Editing an antibody Fv against a putative endolysin

The target is a putative endolysin: MVEINNQRKAFLDMLAWSEGTDNGRQKTRNHGYDVIVGGELFTDYSDHPRKLVTLNPKLKSTAAGRYQLLSRWWDAYRKQLGLKDFSPKSQDAVALQQIKERGALADD

The starting Fv, VH then VL, each numbered sequentially: VH: QVQLQESGPGLVKPSQTLSLTCSFSGFSLSTSDTAVGWIRQPSGKGLEWLAHILSKGATLYNPSLKSRLTISKDTSKNQVSLKITSVTAADTAVYFCARMDIEKLKSDSWGQGTLVTVSS VL: DIQMTQSTSSLSASVGDRVTITCRASQSVDSQLNWYQQKPGKAVKLLIYWGSTLQSGVPSRFSGSGSGTDYTLTISSLQQEDFATYFCQQVGSSPDTFGQGTKLEIK

Here is the predicted structure of the unmutated complex.
Amino acid sequence: MVEINNQRKAFLDMLAWSEGTDNGRQKTRNHGYDVIVGGELFTDYSDHPRKLVTLNPKLKSTAAGRYQLLSRWWDAYRKQLGLKDFSPKSQDAVALQQIKERGALADD
Amino acid sequence: QVQLQESGPGLVKPSQTLSLTCSFSGFSLSTSDTAVGWIRQPSGKGLEWLAHILSKGATLYNPSLKSRLTISKDTSKNQVSLKITSVTAADTAVYFCARMDIEKLKSDSWGQGTLVTVSS
Amino acid sequence: DIQMTQSTSSLSASVGDRVTITCRASQSVDSQLNWYQQKPGKAVKLLIYWGSTLQSGVPSRFSGSGSGTDYTLTISSLQQEDFATYFCQQVGSSPDTFGQGTKLEIK
Repeated sequence: MVEINNQRKAFLDMLAWSEGTDNGRQKTRNHGYDVIVGGELFTDYSDHPRKLVTLNPKLKSTAAGRYQLLSRWWDAYRKQLGLKDFSPKSQDAVALQQIKERGALADD
Repeated sequence: QVQLQESGPGLVKPSQTLSLTCSFSGFSLSTSDTAVGWIRQPSGKGLEWLAHILSKGATLYNPSLKSRLTISKDTSKNQVSLKITSVTAADTAVYFCARMDIEKLKSDSWGQGTLVTVSS
Repeated sequence: DIQMTQSTSSLSASVGDRVTITCRASQSVDSQLNWYQQKPGKAVKLLIYWGSTLQSGVPSRFSGSGSGTDYTLTISSLQQEDFATYFCQQVGSSPDTFGQGTKLEIK
């Protein structure tokens, strides 16, 4: 298991809190890693659940997991990082990669 | 009002690097949940997605061209650039940039396109 | 990669006709599908997203339907300005992929 330093863990916990997946109020069996947008849970971590949930007539999403990643962006990141499943470890790896990208200055 | 416009060299010789710039107005990549993407269309053919750059900095590439592509942004100038290395005649196309809504996954504003021809 | 097939490359129709254009995905895209209109020399215009949701400012004669692998764009009463090429795009999986287009010609 890859060890996450305290600063990275605190940031990941804050992201999950802000996504509402690990805030003590969202039903979850695994710290938000099993949450589908809209509140339904999944059990199969072999892949992103890829369920397009209609939240209302004007809003749909495939967001899933602790950091509420859309299936489309999951596919891009899993190929970039060589990830084989949607396990908690894989979800964290994508979140950490996004943090690295956010910290890099794209402007010259 | 959202507008995007592509600019490029028009003609590039084989093996050179093709550089394209997307200049846009009416939105910013610094504070919104948007992406800018590049799509190309060879003459008489369909559209091919090349790359996206997201407002939060992620760069995402079509795997079929990934080793040759670089997308970057200059947020202060409202510009996004694409470079394609080692071009061949197969890279001859009209190149479009478009704004993509990251959450709805729709490309809701496009430029008019710029033709790039790869020829000796 | 998900391949998108528009089995008809060209259609001819008259003003006032009901026109349907089809798009098939090589695997399910779960309504993560957009429709675009392309005219020569003009910016591509988004018509439909999420398979059936009409983009703001698009006339109501355009509609999208379908699920899974099979999707349809319908123009309920064809107008002169609807002469264009129409593309579907799947966005459920990366990379995004497009159908090859259906050119709608007015008789």

Every structure and binding effect described here is a computational prediction, not a measurement.

Round 1 pairs VL D30L with VL Q32Y. In CDR-L1, the aspartate hydrogen-bonds to the backbone of target L52, and the glutamine rests against the same residue. Swapping in the pair is predicted to leave a weaker binder, so the starting design remains the incumbent, the best so far. The variant cannot be placed reliably on the target. Leucine cannot make the side-chain hydrogen bond, which may contribute, but this round cannot separate the edits.

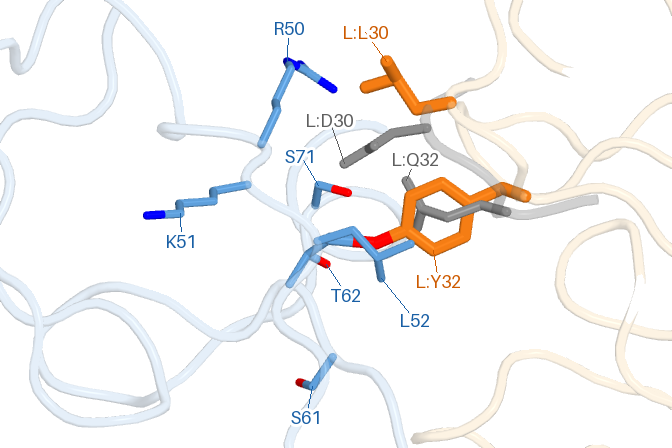
VL D30L and Q32Y near target R50, K51 and L52, with old side chains gray, new ones orange and target residues blue. Here and below, any dashes link polar atoms that lie close in one sampled model; some don't hold up in repeat predictions, and the text doesn't count them.

Round 2 makes VH A58P in CDR-H2, where alanine only grazes target Y77 and E101. The variant gains predicted affinity and becomes the incumbent. Proline sits against target A76, Y77 and Q80, and its compact, rigid ring probably suits this helical surface. The pose also shifts: VL Q32 gains a hydrogen bond to the backbone of target R50, while several contacts with target W73 disappear. The benefit therefore need not be wholly local.

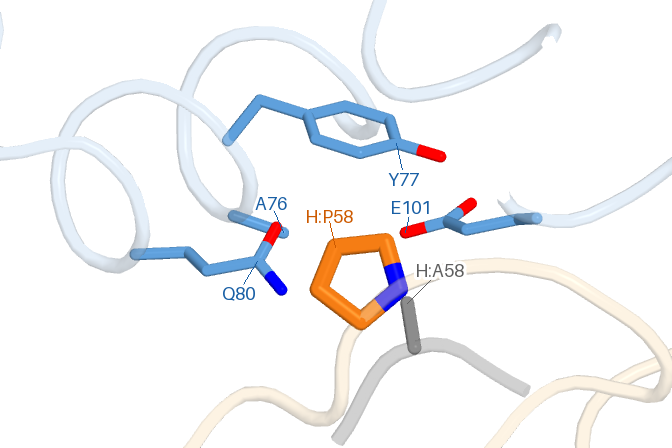
VH A58P near target A76, Y77 and Q80, with the old binder laid onto the new pose.

Round 3 combines VH L60H and VL Q32V. The leucine lies against target D75 and A76, while the glutamine bonds to the backbone of target R50 and touches L52. The predicted binding verdict is strongly unfavorable, and both edits are dropped. No reliable structure emerges. Histidine makes a packing position more polar and valine cannot supply the hydrogen bond, so either could be costly.

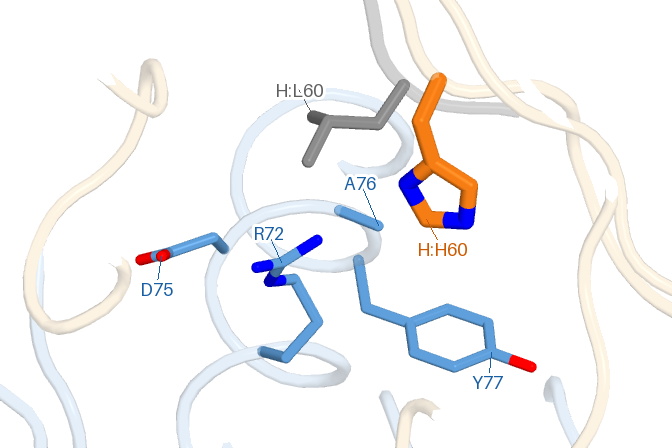
VH L60H near target D75 and A76, with the variant laid onto the earlier design's pose.

Round 4 introduces VH K56R and VL S93R. The lysine contacts target R102, and the serine, in CDR-L3, only brushes target R50 and D75. The variant is predicted to engage the target more strongly than the incumbent, and both edits carry forward. VH R56 lies against target W73. VL R93 forms a salt bridge with target D47 and leans on R50 despite their shared charge. VH D33 also gains a hydrogen bond to target W73. Either set of contacts might help, so neither edit takes the credit alone.

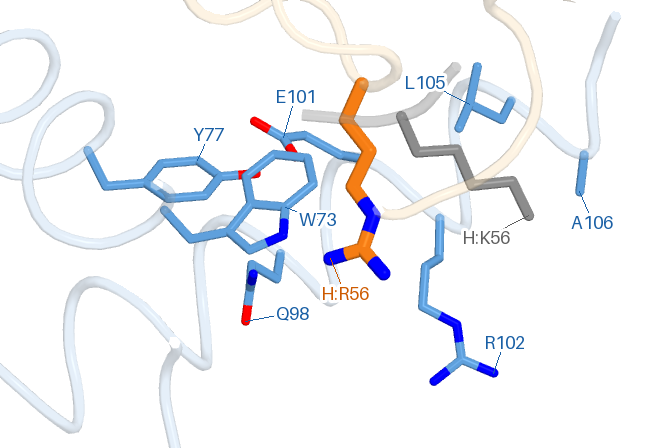
VH K56R near target W73, E101 and R102.

Round 5 tests VH D33G, at the CDR-H1 aspartate that now hydrogen-bonds to target W73. The edit weakens predicted affinity and is set aside. Glycine makes no lasting contact, and the hydrogen bond from VH H52 to target R72 also goes. Removing the side chain may both cost a contact and loosen the loop.

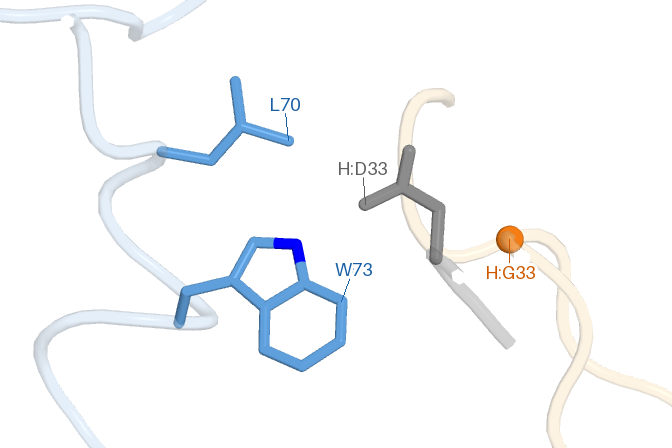
VH D33G near target L70 and W73.

Round 6 makes VH S55R, replacing a serine in faint contact with target W73. The variant shows poorer predicted binding, and the incumbent stands. Arginine finds no stable partner, and VH D33 and R56 lose their contacts with target W73, although other contacts form. A bulky cation beside VH R56 may disturb the arrangement of CDR-H2.

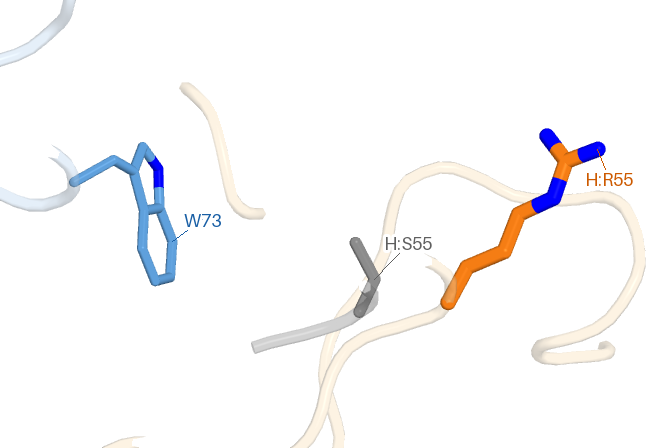
VH S55R beside target W73.

Round 7 tries VL W50D in CDR-L2, where tryptophan covers target L52, L59 and K60. Swapping in aspartate is expected to leave a far weaker binder, so tryptophan stays. Aspartate makes a salt bridge with target K60 and still touches L52, but loses L59. Two leucines and a lysine's hydrocarbon stem offer a largely nonpolar surface, and an ion pair apparently cannot replace a broad ring there.

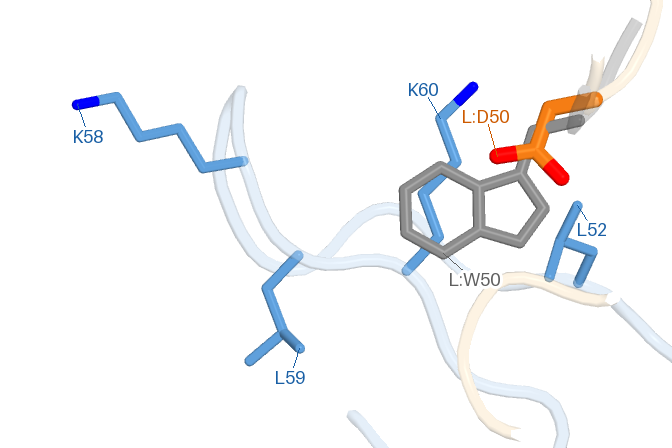
VL W50D among target L52, K58, L59 and K60.

Round 8 makes VH P58L. In the incumbent, this proline meets target W73, A76 and Y77. The variant loses predicted affinity, and proline is retained. Leucine keeps target A76 and Y77 but not W73, which also loses its contacts with VH D33 and R56. Since proline outranks both the smaller alanine and the larger leucine, its shape or backbone restraint probably matters more than nonpolar bulk.

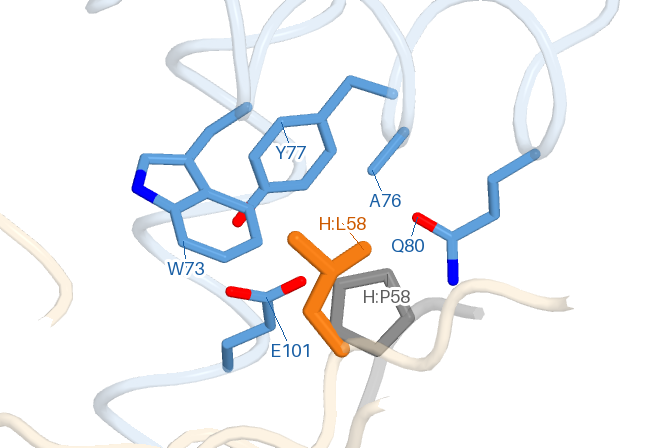
VH P58L near target W73, A76 and Y77.

Round 9 tests VL R93P, replacing the arginine that pairs with target D47 and rests on R50. The computed verdict on binding is unfavorable, so arginine remains. Proline still touches target R50, but the salt bridge is gone, and VH H52 and M100 lose contact with target R72. The cause could be the missing charge or proline's constraint on the CDR-L3 backbone, and this edit alone cannot distinguish them.

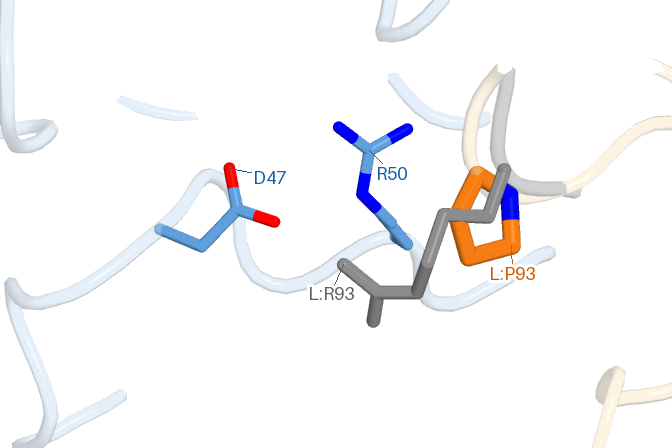
VL R93P beside target D47 and R50.

Round 10 combines VH L60F and VL V91D. The leucine contacts target D75 and A76, while the valine scarcely reaches target R72. The variant is predicted to engage the target less strongly than the incumbent and is dropped. Phenylalanine keeps the same partners, and VL D91 makes a backbone hydrogen bond to target R72, which loses its contacts with VH H52 and M100. A poorly fitting ring or the cost of stripping water from aspartate could be responsible.

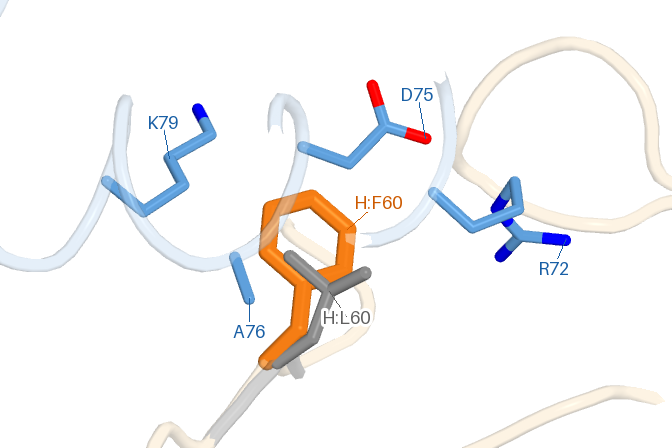
VH L60F near target D75, A76 and K79.

Round 11 makes VH L105Q in CDR-H3, where leucine now only skims target T62, S71 and R72. The edit improves predicted affinity, giving a new incumbent. Glutamine settles against target R72, as does VL V91, and VL S94 gains a backbone hydrogen bond to target D75. A polar side chain plausibly suits these polar surroundings better. The hydrogen bonds from VH D33 and H52 vanish here too, a warning against blaming earlier losses on those bonds alone.

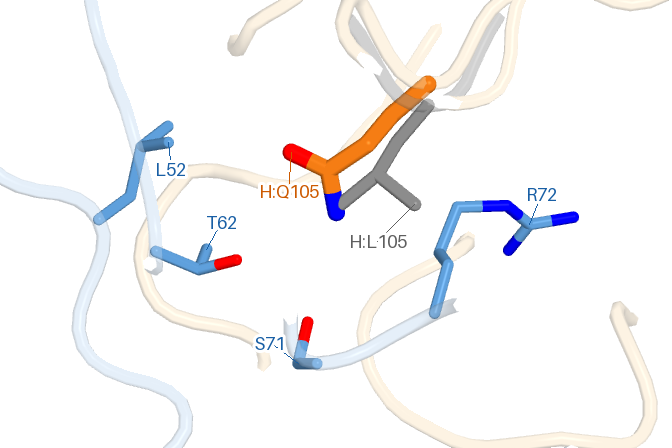
VH L105Q near target T62, S71 and R72.

Round 12 tries VL S94N, at a serine that touches target D75 and bonds to it through its own backbone. The variant shows poorer modelled binding and is not kept. Asparagine preserves both interactions, and only the contact between VL V91 and target R72 is lost. The contacts do not clearly explain this result.

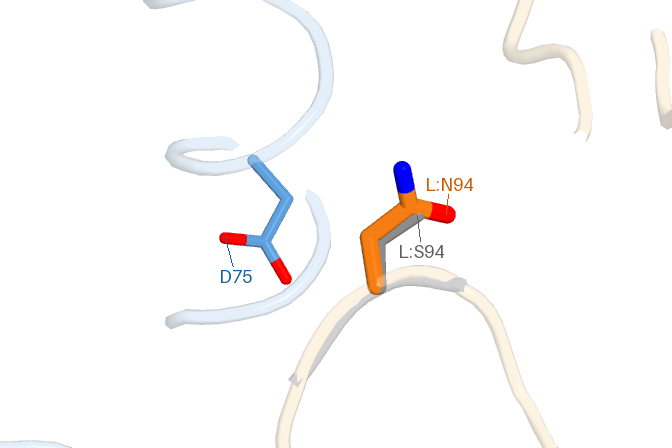
VL S94N beside target D75.

Round 13 tests VL D96W, replacing the CDR-L3 aspartate that forms a salt bridge with target R72. Swapping in tryptophan is predicted to leave a weaker binder, so aspartate stays. The ring lies against target R72, but VH Q105 and VL V91 no longer do. Bulk seems a poor substitute for a complementary charge at this position.

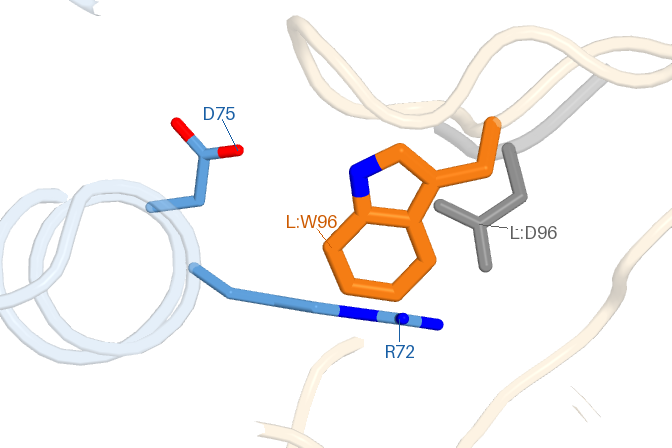
VL D96W near target R72 and D75.

Round 14 makes VL D30L by itself, at the aspartate bonded to the backbone of target L52. The variant loses computed affinity, and the incumbent holds. Leucine makes only glancing contact with target P49 through L52, and no other contacts change. The missing hydrogen bond is the likely cause. This fits round 1, though the separate effect of VL Q32Y remains unknown.

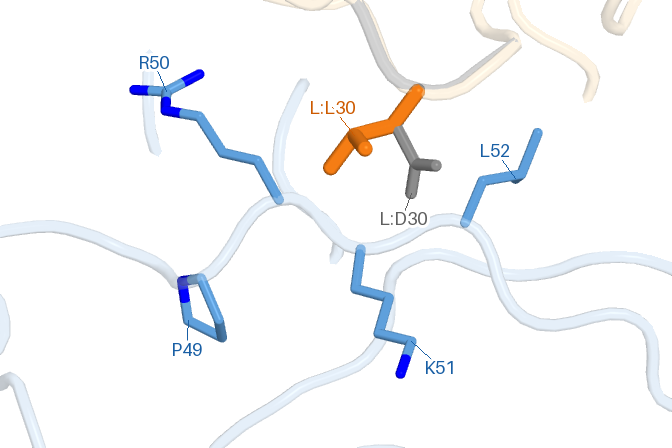
VL D30L near target P49, R50, K51 and L52.

Round 15 pairs VH R56K with VL D96H. The arginine now lies against target E101 and the like-charged R102, while the aspartate pairs with target R72. The predicted verdict is strongly unfavorable, and neither edit is kept. Lysine contacts the target's L105 instead, and histidine touches target R72 without a salt bridge. Round 13 suggests that losing this bridge contributes, but the share due to VH R56K is unresolved.

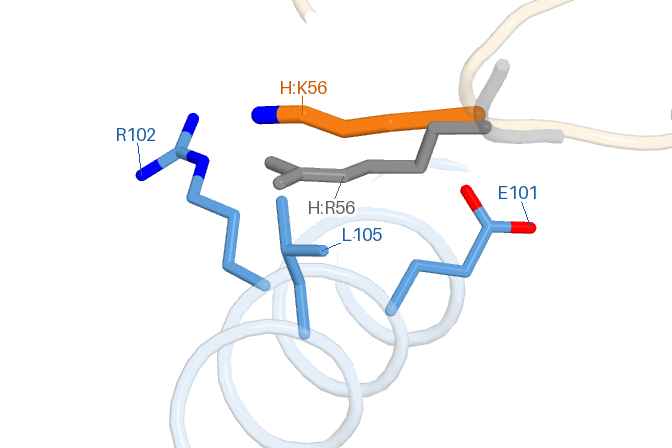
VH R56K near target E101, R102 and L105.

Round 16 makes VL R93E, reversing the charge of the residue that pairs with target D47 and touches R50. The variant is predicted to engage the target about as strongly as the incumbent, which stays. Glutamate still rests on target R50, now with its own charge close to the negative D47. Either charge thus has one attractive and one repulsive neighbor, and the salt bridge appears dispensable. The loss with proline in round 9 more likely reflects its backbone constraint or short side chain.

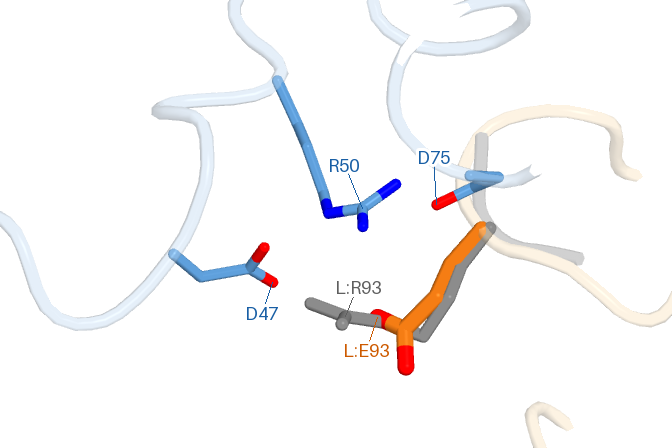
VL R93E near target D47, R50 and D75.

Round 17 tries VH Q105D, at the glutamine lying against target R72. The edit leaves predicted affinity about as it is, and glutamine is retained. Aspartate keeps the contact and adds a salt bridge, while VL V91 loses touch with target R72. That arginine already pairs with VL D96, so another acid may only repay the cost of shedding water. Polarity, more than charge, seems to be what helps here.

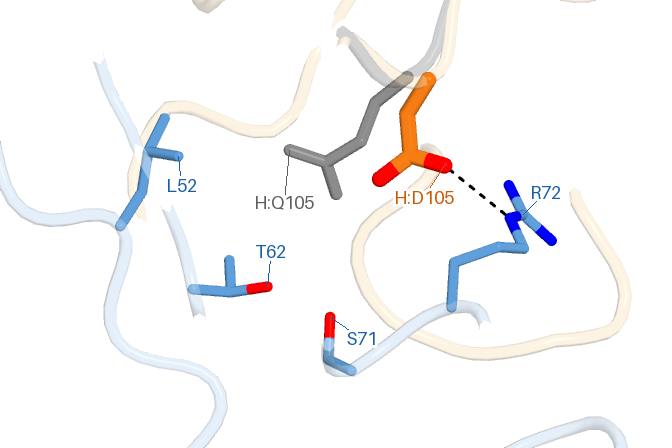
VH Q105D near target T62, S71 and R72.

Round 18 makes VL S31P in CDR-L1, where serine lightly brushes target L52. The variant shows poorer predicted binding and is set aside. Proline sits more fully against target L52, and VH R56 gains contact with the target's L105, so the contacts do not explain the loss. Strain in the loop carrying VL D30 and Q32 is one possibility.

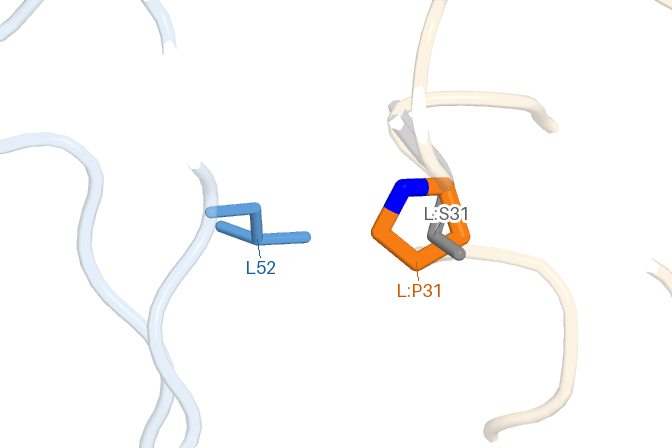
VL S31P beside target L52.

The best design overall carries VH K56R, A58P and L105Q together with VL S93R. Its predicted binding ranks far above that of the start, and its interface is modelled with confidence.

Its sequence is: VH: QVQLQESGPGLVKPSQTLSLTCSFSGFSLSTSDTAVGWIRQPSGKGLEWLAHILSRGPTLYNPSLKSRLTISKDTSKNQVSLKITSVTAADTAVYFCARMDIEKQKSDSWGQGTLVTVSS VL: DIQMTQSTSSLSASVGDRVTITCRASQSVDSQLNWYQQKPGKAVKLLIYWGSTLQSGVPSRFSGSGSGTDYTLTISSLQQEDFATYFCQQVGRSPDTFGQGTKLEIK

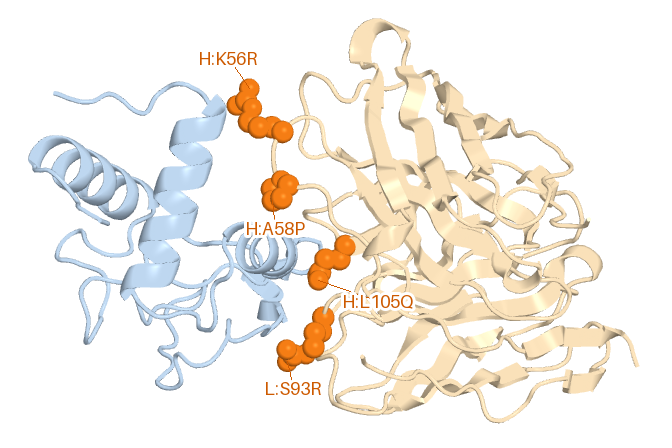
The final complex, with the target pale blue, the binder pale orange and side chains that differ from the start as orange spheres.

On the target's helical surface, the predictions favor nonpolar packing: VH L54 and I102 against target W73, VH L60 against target A76, and proline at VH 58 against target A76, Y77 and Q80. Around target R72 they favor aspartate at VL 96 and a polar residue, glutamine or aspartate, at VH 105. Beside target D75, serine is preferred to asparagine at VL 94.

Along the target's strands and nearby loop, they favor tryptophan at VL 50 over target L52, L59 and K60, and aspartate at VL 30 to bond with the target backbone. VL Q32 adds another such bond, and VL 93 accepts a long side chain of either charge. VH R56 and L60 and VL Q32 and V91 are reasonable to keep, though their positions are tested only in paired edits.

The predictions argue against trading the VL 50 ring for a small acid, replacing the VL 30 or VL 96 aspartates with nonpolar bulk, and placing glycine at VH 33, arginine at VH 55, or proline at VL 31 or VL 93. They also give little reason to add a salt bridge for its own sake, since matching the shape and polarity of each site appears to count for more.